The target is a bacterial GAF domain-containing protein.

Target sequence: MTTASSSASPVLSDIEQFSSLLERHGVHTALQYLNSRTSHRYTGIFRFDGDQLRNVALYDRRDPVNVVHGPDAPLEASYCILLTRQQSPLEITDAATDPRLSHLINKPVQSYCGVLIRDNEGRPFGSLCHFDTQRCQERTTDLPLMEAAADLLYNHLHPTDAK

Starting nanobody, numbered sequentially along the chain: QVQLVESGGGLVQAGGSLRLSCVVSGSISSSRIMGWYRQAPGKQRELVAAIIGNRAIYYVDSVKGRFTISKDNAKKTVYLQMNSLKPEDTADYFCNLLELSSNREEVWGQGTQVTVSS

Computed backbone of the complex, before any changes:
């Protein structure tokens, strides 16, 4: 008997659970899992469409049973524009005091944690993010999980690209 | 019936470099975790680095900035570039594939020895 098994690290175990939920139960349940690990009210998938940000999926912990689609928005008015500029994860715990957002007059989103979703060529497709109208009391510790989830979500949504 | 064959291990002086290769028989899907683990004598096998799907990469802290995991889908090969090697990197290095699909399968290679002399 030579079957070796290893304990996956906590991060790999989290990714494995996310993937299983996504495959067995779909995007909504997968977003619910991600949202359960943060204090933010919302977790969403958005895609870039020229100068627009299109909602692909939205989970709202205050309405967890219903599949909800959020509104589309201009990309330049969204926090996701910062993701496209910096090409790296973005976390904002208090939008009212964050100097990176001084160009925005209206900031209804007060906390945000987001990563880019990239296609298989590495080009930005959209974003995976947690956000809330209230500031966040804790910084996320889940960035590795969010980045892996973004790649898995892209391939789930584009199965012909995932070969 | 996926098989993994590692190569590239050997003896190297501290500060040196090695590149490990792991050739995969069978298909590689975007729903896989491909990783490198290592096991020093008398120690538990530990994760070193992993690729999740096509792009997401994780490293343990002890190798960040020194090791690079990558893959070549056309050659069905996963690489571990190890730079700035230290004697504490001495171990058997194992390639691992975890299929994240509904059948959840895990496969190990037989390992390749890396010895870093001081």
């Amino acid at each position: 008997m030579t079957t070796a098994s290893s304990s996956a690290s906590p991060v790999l175990s989290d990714i494995e659970q996310f993937s299983s939920l996504l495959e067995r139960h779909g995007v909504h349940t997968a977003l619910q899992y991600l949202n359960s690990r943060t204090s933010h009210r919302y977790t969403g998938i958005f895609r870039f469409d020229g100068d627009q940000l299109r909602n692909v999926a939205l989970y709202d912990r205050r309405d967890p049973v219903n599949v909800v689609h959020g509104p589309d928005a201009p990309l330049e008015a969204s926090y996701c524009i910062l993701l496209t500029r910096q090409q790296s994860p973005l976390e904002i715990t208090d939008a009212a005091t964050d100097p990176r957002l001084s160009h925005l007059i209206n900031k209804p989103v007060q906390s945000y944690c987001g990563v880019l979703i990239r296609d298989n060529e590495g080009r930005p497709f959209g974003s995976l993010c947690h956000f809330d109208t209230q500031r966040c009391q804790e910084r996320t510790t889940d960035l590795p999980l969010m980045e892996a989830a973004a790649d898995l979500l892209y391939n789930h949504l584009h199965p012909t690209d995932a070969k | 019936q996926v098989q993994l064959v590692e190569s590239g291990g050997g003896l190297v002086q501290a500060g040196g470099s090695l590149r490990l290769s792991c050739v995969v028989s069978g298909s590689i899907s975007s729903s896989r975790i491909m990783g490198w683990y290592r096991q020093a004598p008398g120690k538990q096998r530990e994760l070193v680095a992993a690729i999740i799907g096509n792009r997401a990469i994780y490293y343990v802290d002890s190798v960040k900035g020194r090791f690079t995991i990558s893959k070549d889908n056309a050659k069905k090969t996963v690489y571990l570039q190890m730079n700035s090697l230290k004697p504490e990197d001495t171990a058997d290095y194992f390639c691992n594939l975890l299929e994240l699909s509904s059948n959840r399968e895990e496969v190990w290679g037989q390992g390749t020895q890396v010895t870093v002399s001081s």

All structures and effects described here are computed predictions, and no binding was measured.

## Design 1: I52Q+R55G+S101A

I52Q+R55G+S101A is predicted to diminish binding sharply relative to the starting nanobody, which remains the current lead. In the original CDR2, I52 rests against target L12, I15 and A148, and R55 hydrogen-bonds to the backbone of target D119 and N120; S101 in CDR3 only grazes target E23. The variant cannot be placed reliably. A polar glutamine in a hydrophobic patch is a plausible cause, although its effect is not isolated.

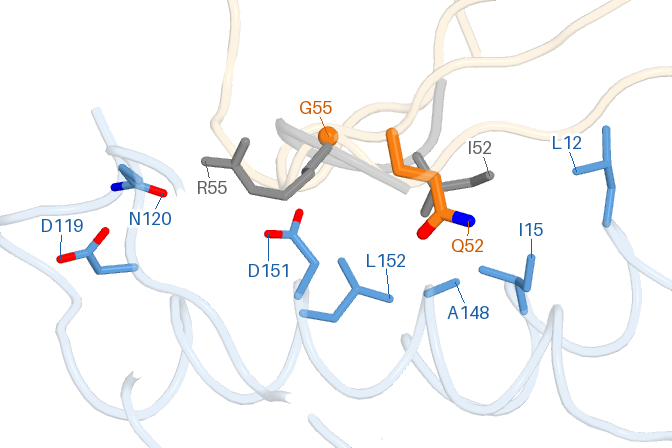
I52Q and R55G overlaid on the earlier pose near target L12, I15, D119 and N120, with old side chains gray, new ones orange and target residues blue. Dashes in these pictures mark polar contacts in a single prediction; some don't hold up in repeat predictions, and the text doesn't count them.

## Design 2: R55L

R55L leaves predicted affinity essentially unchanged and is not retained. Leucine keeps the contact with target R118 but gives up the hydrogen bonds to the target backbone, while binder L100 gains contact with target L152. The arginine's hydrogen bonds therefore appear dispensable.

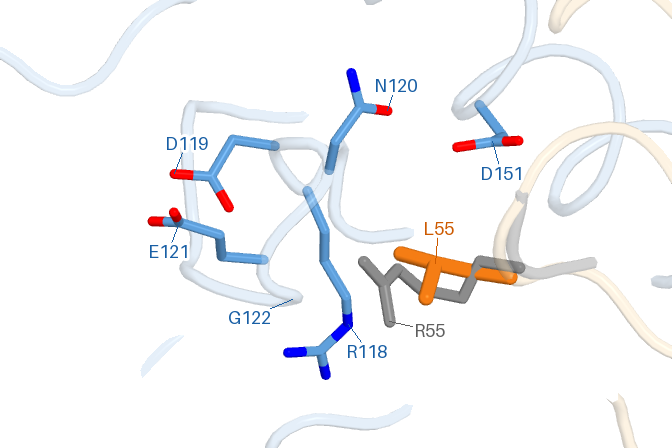
R55L beside target residues R118 to G122 and D151.

## Design 3: N54L+L98F+S101T

N54L+L98F+S101T is computed to be unfavorable, and the current lead stands. In the lead, N54 of CDR2 hydrogen-bonds to target N120 and, through its backbone, to D151, while L98 of CDR3 lies against target E16. Leucine lacks the amide and phenylalanine adds bulk, but without a dependable model of the new complex, neither explanation can be checked.

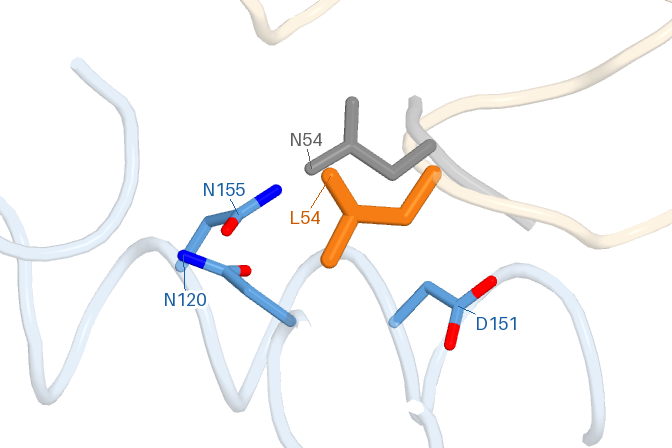
N54L near target N120, D151 and N155.

## Design 4: S30R

S30R, in CDR1, is predicted to boost binding and becomes the current lead. Serine scarcely reaches target N155 and A162. Arginine hydrogen-bonds to target N120, N155 and the backbone of H158, and lies against N155, A162 and K163. Binder N54 also gains a bond to target N155, and binder L100 meets target L152. The long side chain, rich in hydrogen-bond donors, probably bridges a gap that serine cannot span.

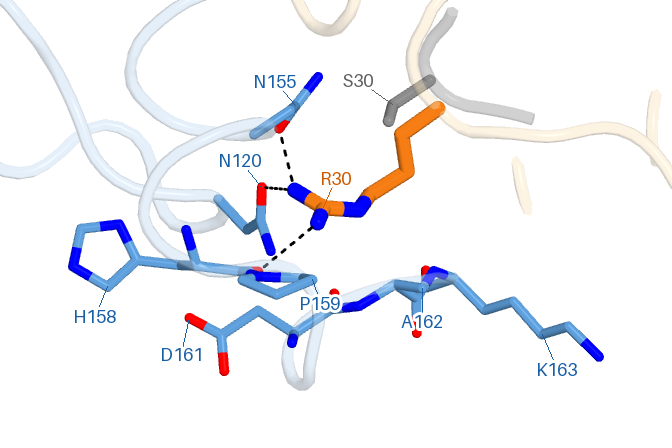
S30R with target N120, N155, H158, A162 and K163.

## Design 5: I52Q+R55K+L98V

With I52Q+R55K+L98V, predicted affinity decreases steeply, and the design is discarded. It yields no trustworthy binding geometry. In the current lead, I52 sits among target L12, I15, A148 and L152, R55 contacts target R118 and G122, and L98 contacts target E16. Both designs containing I52Q fare badly, which suggests a need for a nonpolar residue there, though each carries other substitutions.

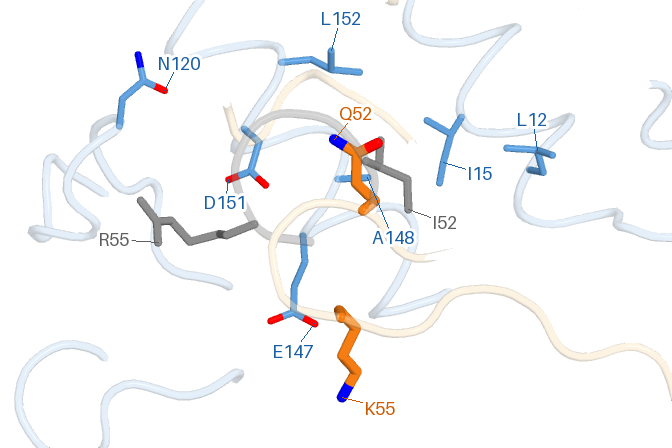
I52Q and R55K near target L12, I15, N120, A148 and L152.

## Design 6: R30G+N54Q+A56S

R30G+N54Q+A56S is inferior to the current lead by the score. G30 has no stable contact with the target, and Q54 only brushes target N120 and N155, to which asparagine was hydrogen-bonded. S56 in CDR2 stays against target A148 and bonds to target D151 and the backbone of E147. Those bonds apparently do not offset the losses, which include the contact of binder I33 with target L12.

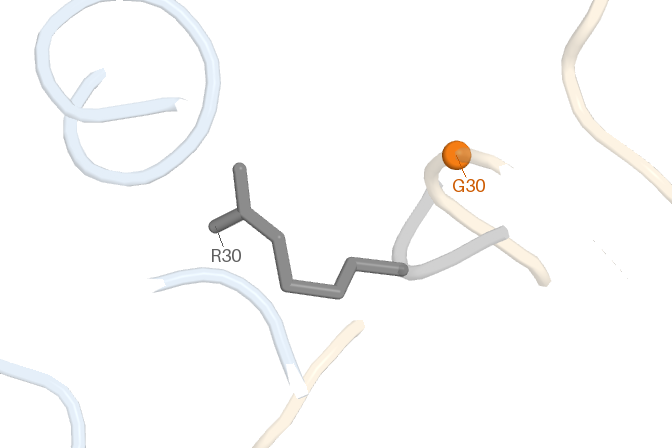
R30G, with the old binder overlaid on the new pose and no target residue near enough to draw.

## Design 7: S102R

S102R is computed to be neutral and is not carried forward. This CDR3 serine has no persistent target contact, and arginine reaches only the edges of target E23 and R24. No salt bridge to E23 appears, so the added charge probably has little to act on.

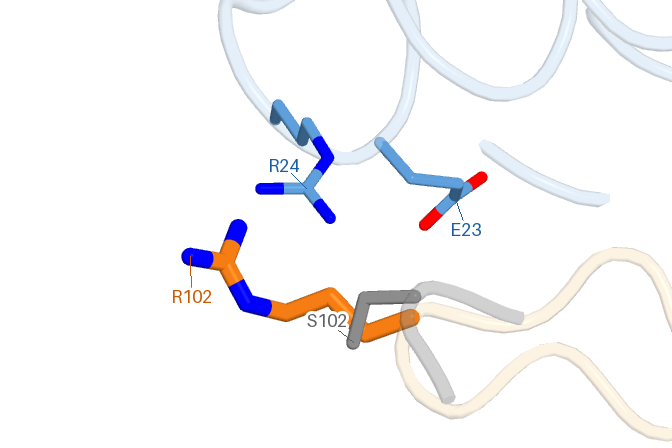
S102R beside target E23 and R24.

## Design 8: S31T+Y58H+L100A

S31T+Y58H+L100A is predicted to diminish binding greatly and is dropped. Shortening L100 in CDR3 removes its packing against target E16, S19 and L152, leaving its backbone bond to S19. H58 in CDR2 still meets target V11, and T31 in CDR1 settles against target L152 and N155.

The nanobody also shifts: its R30 and R55 form salt bridges with target D151, while its I52 leaves target L12 and I15. The new ion pairs seem a poor exchange for the lost packing.

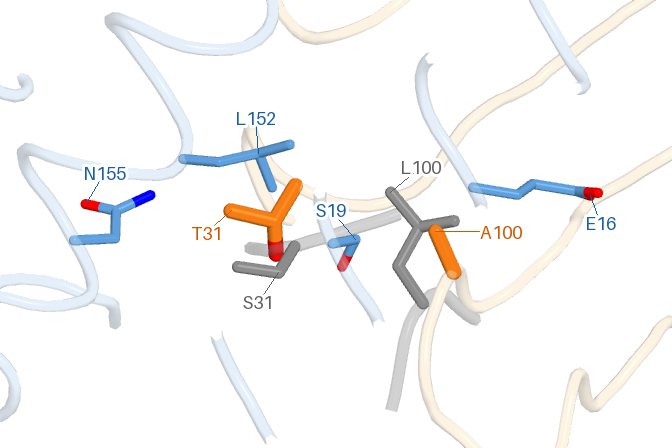
L100A and S31T with target E16, S19, L152 and N155.

## Design 9: R55H

With R55H, predicted affinity increases, and the current lead now carries S30R+R55H. Arginine lay against target R118 and G122. Histidine leaves R118, nestles against target G122 and D151, and hydrogen-bonds to the backbone of D119 and G122. Binder R30 and N54 gain bonds to target N155 and D151, respectively, although binder I52 loses target L12. The compact polar ring may fit between the target's loop and helix better than a long, flexible chain.

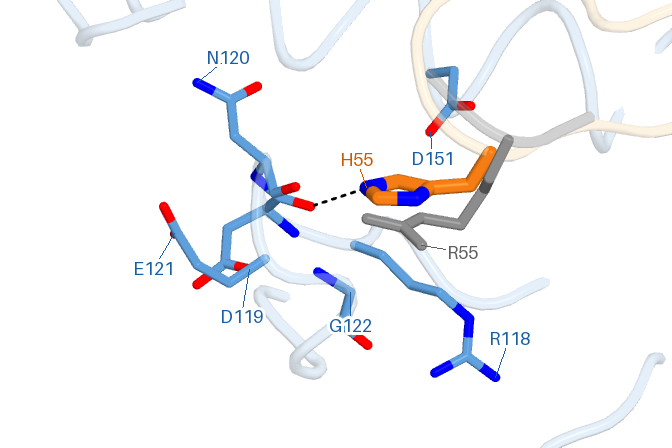
R55H among target R118, D119, G122 and D151.

## Design 10: H55N

H55N is level with the current lead by the score, so histidine stays. Asparagine keeps the bond to the backbone of target D119, adds one to D151 and contacts R118 in place of G122. Binder R30, N54 and A56 lose some hydrogen bonding. The tie suggests that a compact polar side chain serves here with or without a ring.

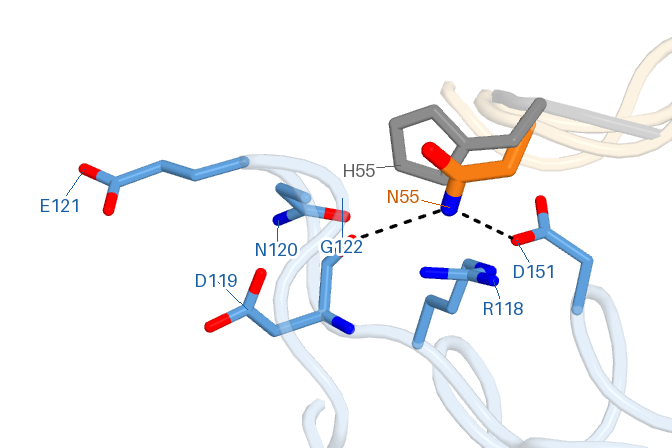
H55N beside target R118, D119, G122 and D151.

## Design 11: R30F+Y58Q+L100S

R30F+Y58Q+L100S is computed to be strongly unfavorable and is set aside. No reliable complex emerges, so only the old contacts offer guidance. Phenylalanine cannot reproduce the hydrogen bonds of R30 to target N155 and H158. Glutamine replaces a ring resting on target V11 and P144, and serine is probably too small to cover target E16, S19 and L152 as leucine does.

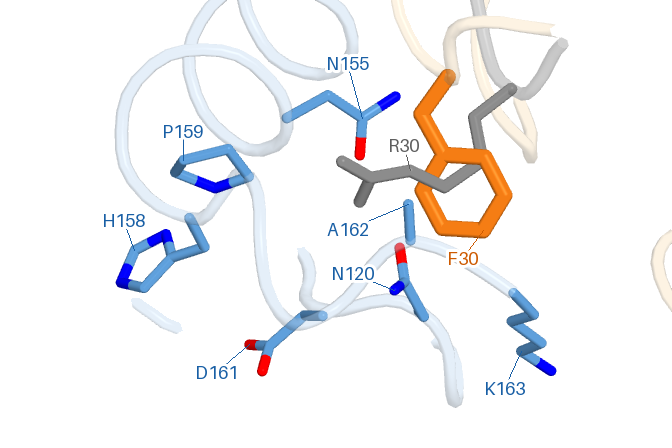
R30F near target N120, N155, H158 and A162.

## Design 12: R30Y+Y58L+L100M

By the score, R30Y+Y58L+L100M is far inferior to the current lead. Much of the packing survives: M100 covers the same target residues as leucine, and L58 touches target V11 and L12 instead of V11 and P144. Y30 leans on target N155 and A162 without arginine's hydrogen bonds. Bonds from binder N54 to target N155 and from the backbone of binder residue 100 to target S19 also vanish, so lost polar contacts may contribute.

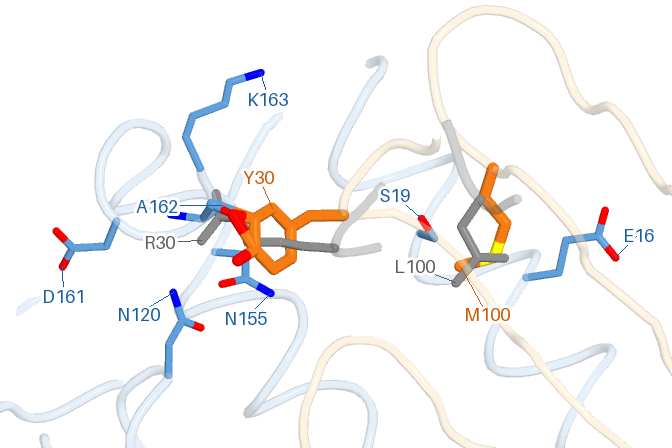
R30Y and L100M with target E16, S19, N155 and A162.

## Design 13: R30S+N54Q+H55R

Predicted affinity decreases markedly with R30S+N54Q+H55R, leaving the current lead in place. S30 touches only target A162, Q54 loses the hydrogen bonds to target N120 and N155, and R55 returns to target R118. Because the design reverses both earlier gains, the separate cost of N54Q is unknown.

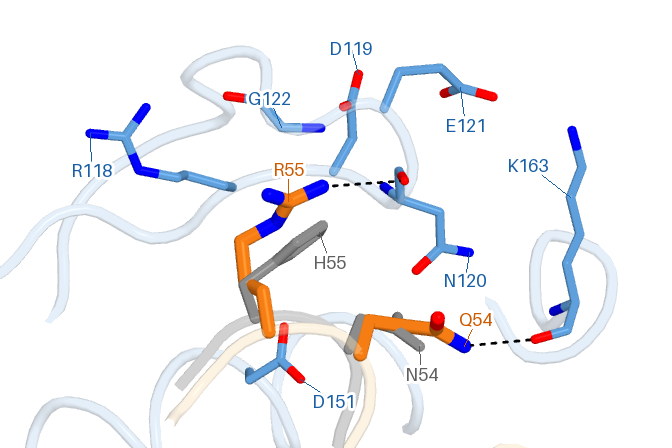
H55R and N54Q near target R118, N120, G122 and D151.

## Design 14: S31D+M34L+G53S

S31D+M34L+G53S is computed to be favorable, and all three substitutions enter the current lead. S31 in CDR1 and G53 in CDR2 had only marginal contacts. D31 and S53 both hydrogen-bond to target N155, and D31 also rests on target L152; L34 in CDR1, like the methionine, makes no lasting target contact.

Binder R30 gains contact with target T160, while binder R30, N54 and H55 give up some hydrogen bonding. Surrounding the amide of target N155 with short polar partners may explain the net gain, but no single substitution can be credited.

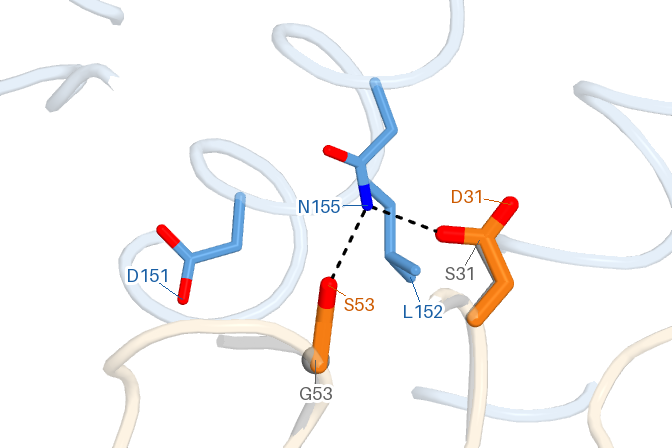
S31D and G53S beside target D151, L152 and N155.

## Design 15: D31L+S53Y+R104G

D31L+S53Y+R104G is predicted to diminish binding severely and is not kept. Glycine removes the salt bridge between R104 in CDR3 and target E16, and L31 loses the hydrogen bond to target N155. Y53 still bonds to N155, but binder R30 moves from target N155 and T160 toward A162, perhaps crowded by the ring. The penalty could arise in either region.

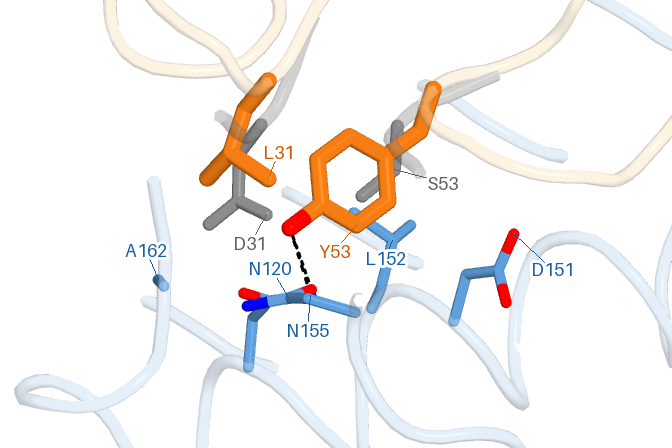
S53Y and D31L with target N120, L152, N155 and A162.

## Design 16: D31P+N103F+R104K

D31P+N103F+R104K is computed to be highly unfavorable, and the current lead is unchanged. The nanobody shifts, and F103 in CDR3 lies against target I15 and E16, where asparagine had no stable contact. K104 keeps the positive charge but not the salt bridge to E16. P31 contacts target D151 rather than L152 and N155, and binder R30 loses contacts with target N155 and T160. The new aromatic packing apparently cannot compensate for this rearrangement.

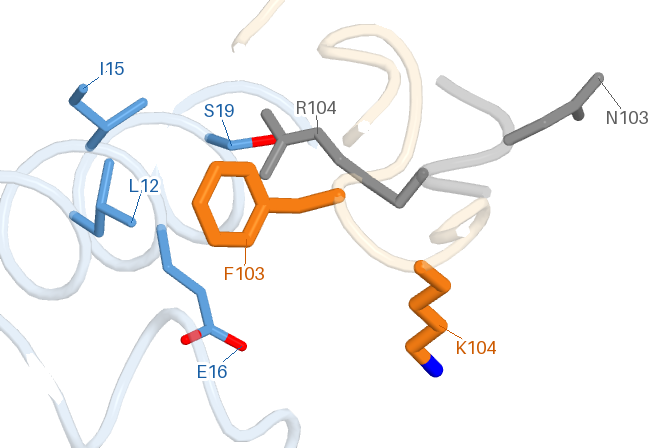
N103F and R104K near target L12, I15, E16 and S19, with the old binder overlaid on the new pose.

## Final design and target preferences

Design 14 is the best overall. It carries S30R+S31D+M34L+G53S+R55H, has a confidently modelled interface and is far superior to the starting nanobody by the score.

Final sequence: QVQLVESGGGLVQAGGSLRLSCVVSGSISRDRILGWYRQAPGKQRELVAAIISNHAIYYVDSVKGRFTISKDNAKKTVYLQMNSLKPEDTADYFCNLLELSSNREEVWGQGTQVTVSS

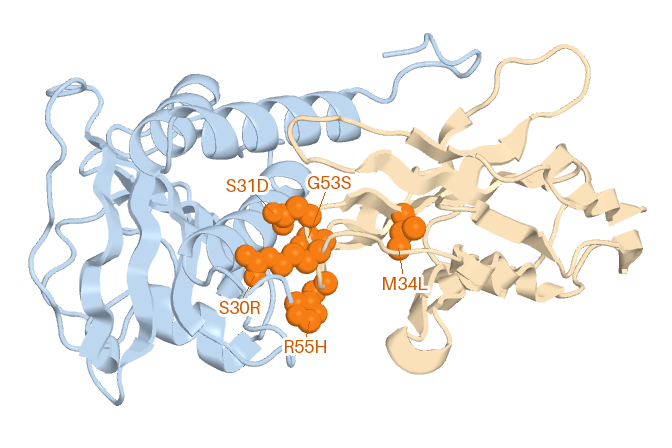
The final complex, with the target pale blue, the binder pale orange and side chains that differ from the start as orange spheres.

The predictions favor a polar network around target N155, D151 and the D119 to G122 loop. The clearest evidence, from single substitutions, supports a long hydrogen-bond donor, arginine, at binder position 30 and a compact polar residue, histidine or asparagine, at 55. Short polar side chains at binder positions 31, 53 and 54 complete the network, although they are tested only in combinations.

The predictions also favor preserving the packing against the target's helices: hydrophobic binder I33, L47 and I52 on the patch formed by target L12, I15 and A148, aromatic Y58 on target V11 and P144, and L98 and L100 around target E16, which also pairs with binder R104.

Changes to avoid, as inferred from combined substitutions, are a polar residue at binder position 52, a small one at 100, a small or aromatic one at 30, and replacement of N54, Y58 or R104. New contacts bring no predicted benefit in the designs that gain them by shifting the nanobody off its established ones.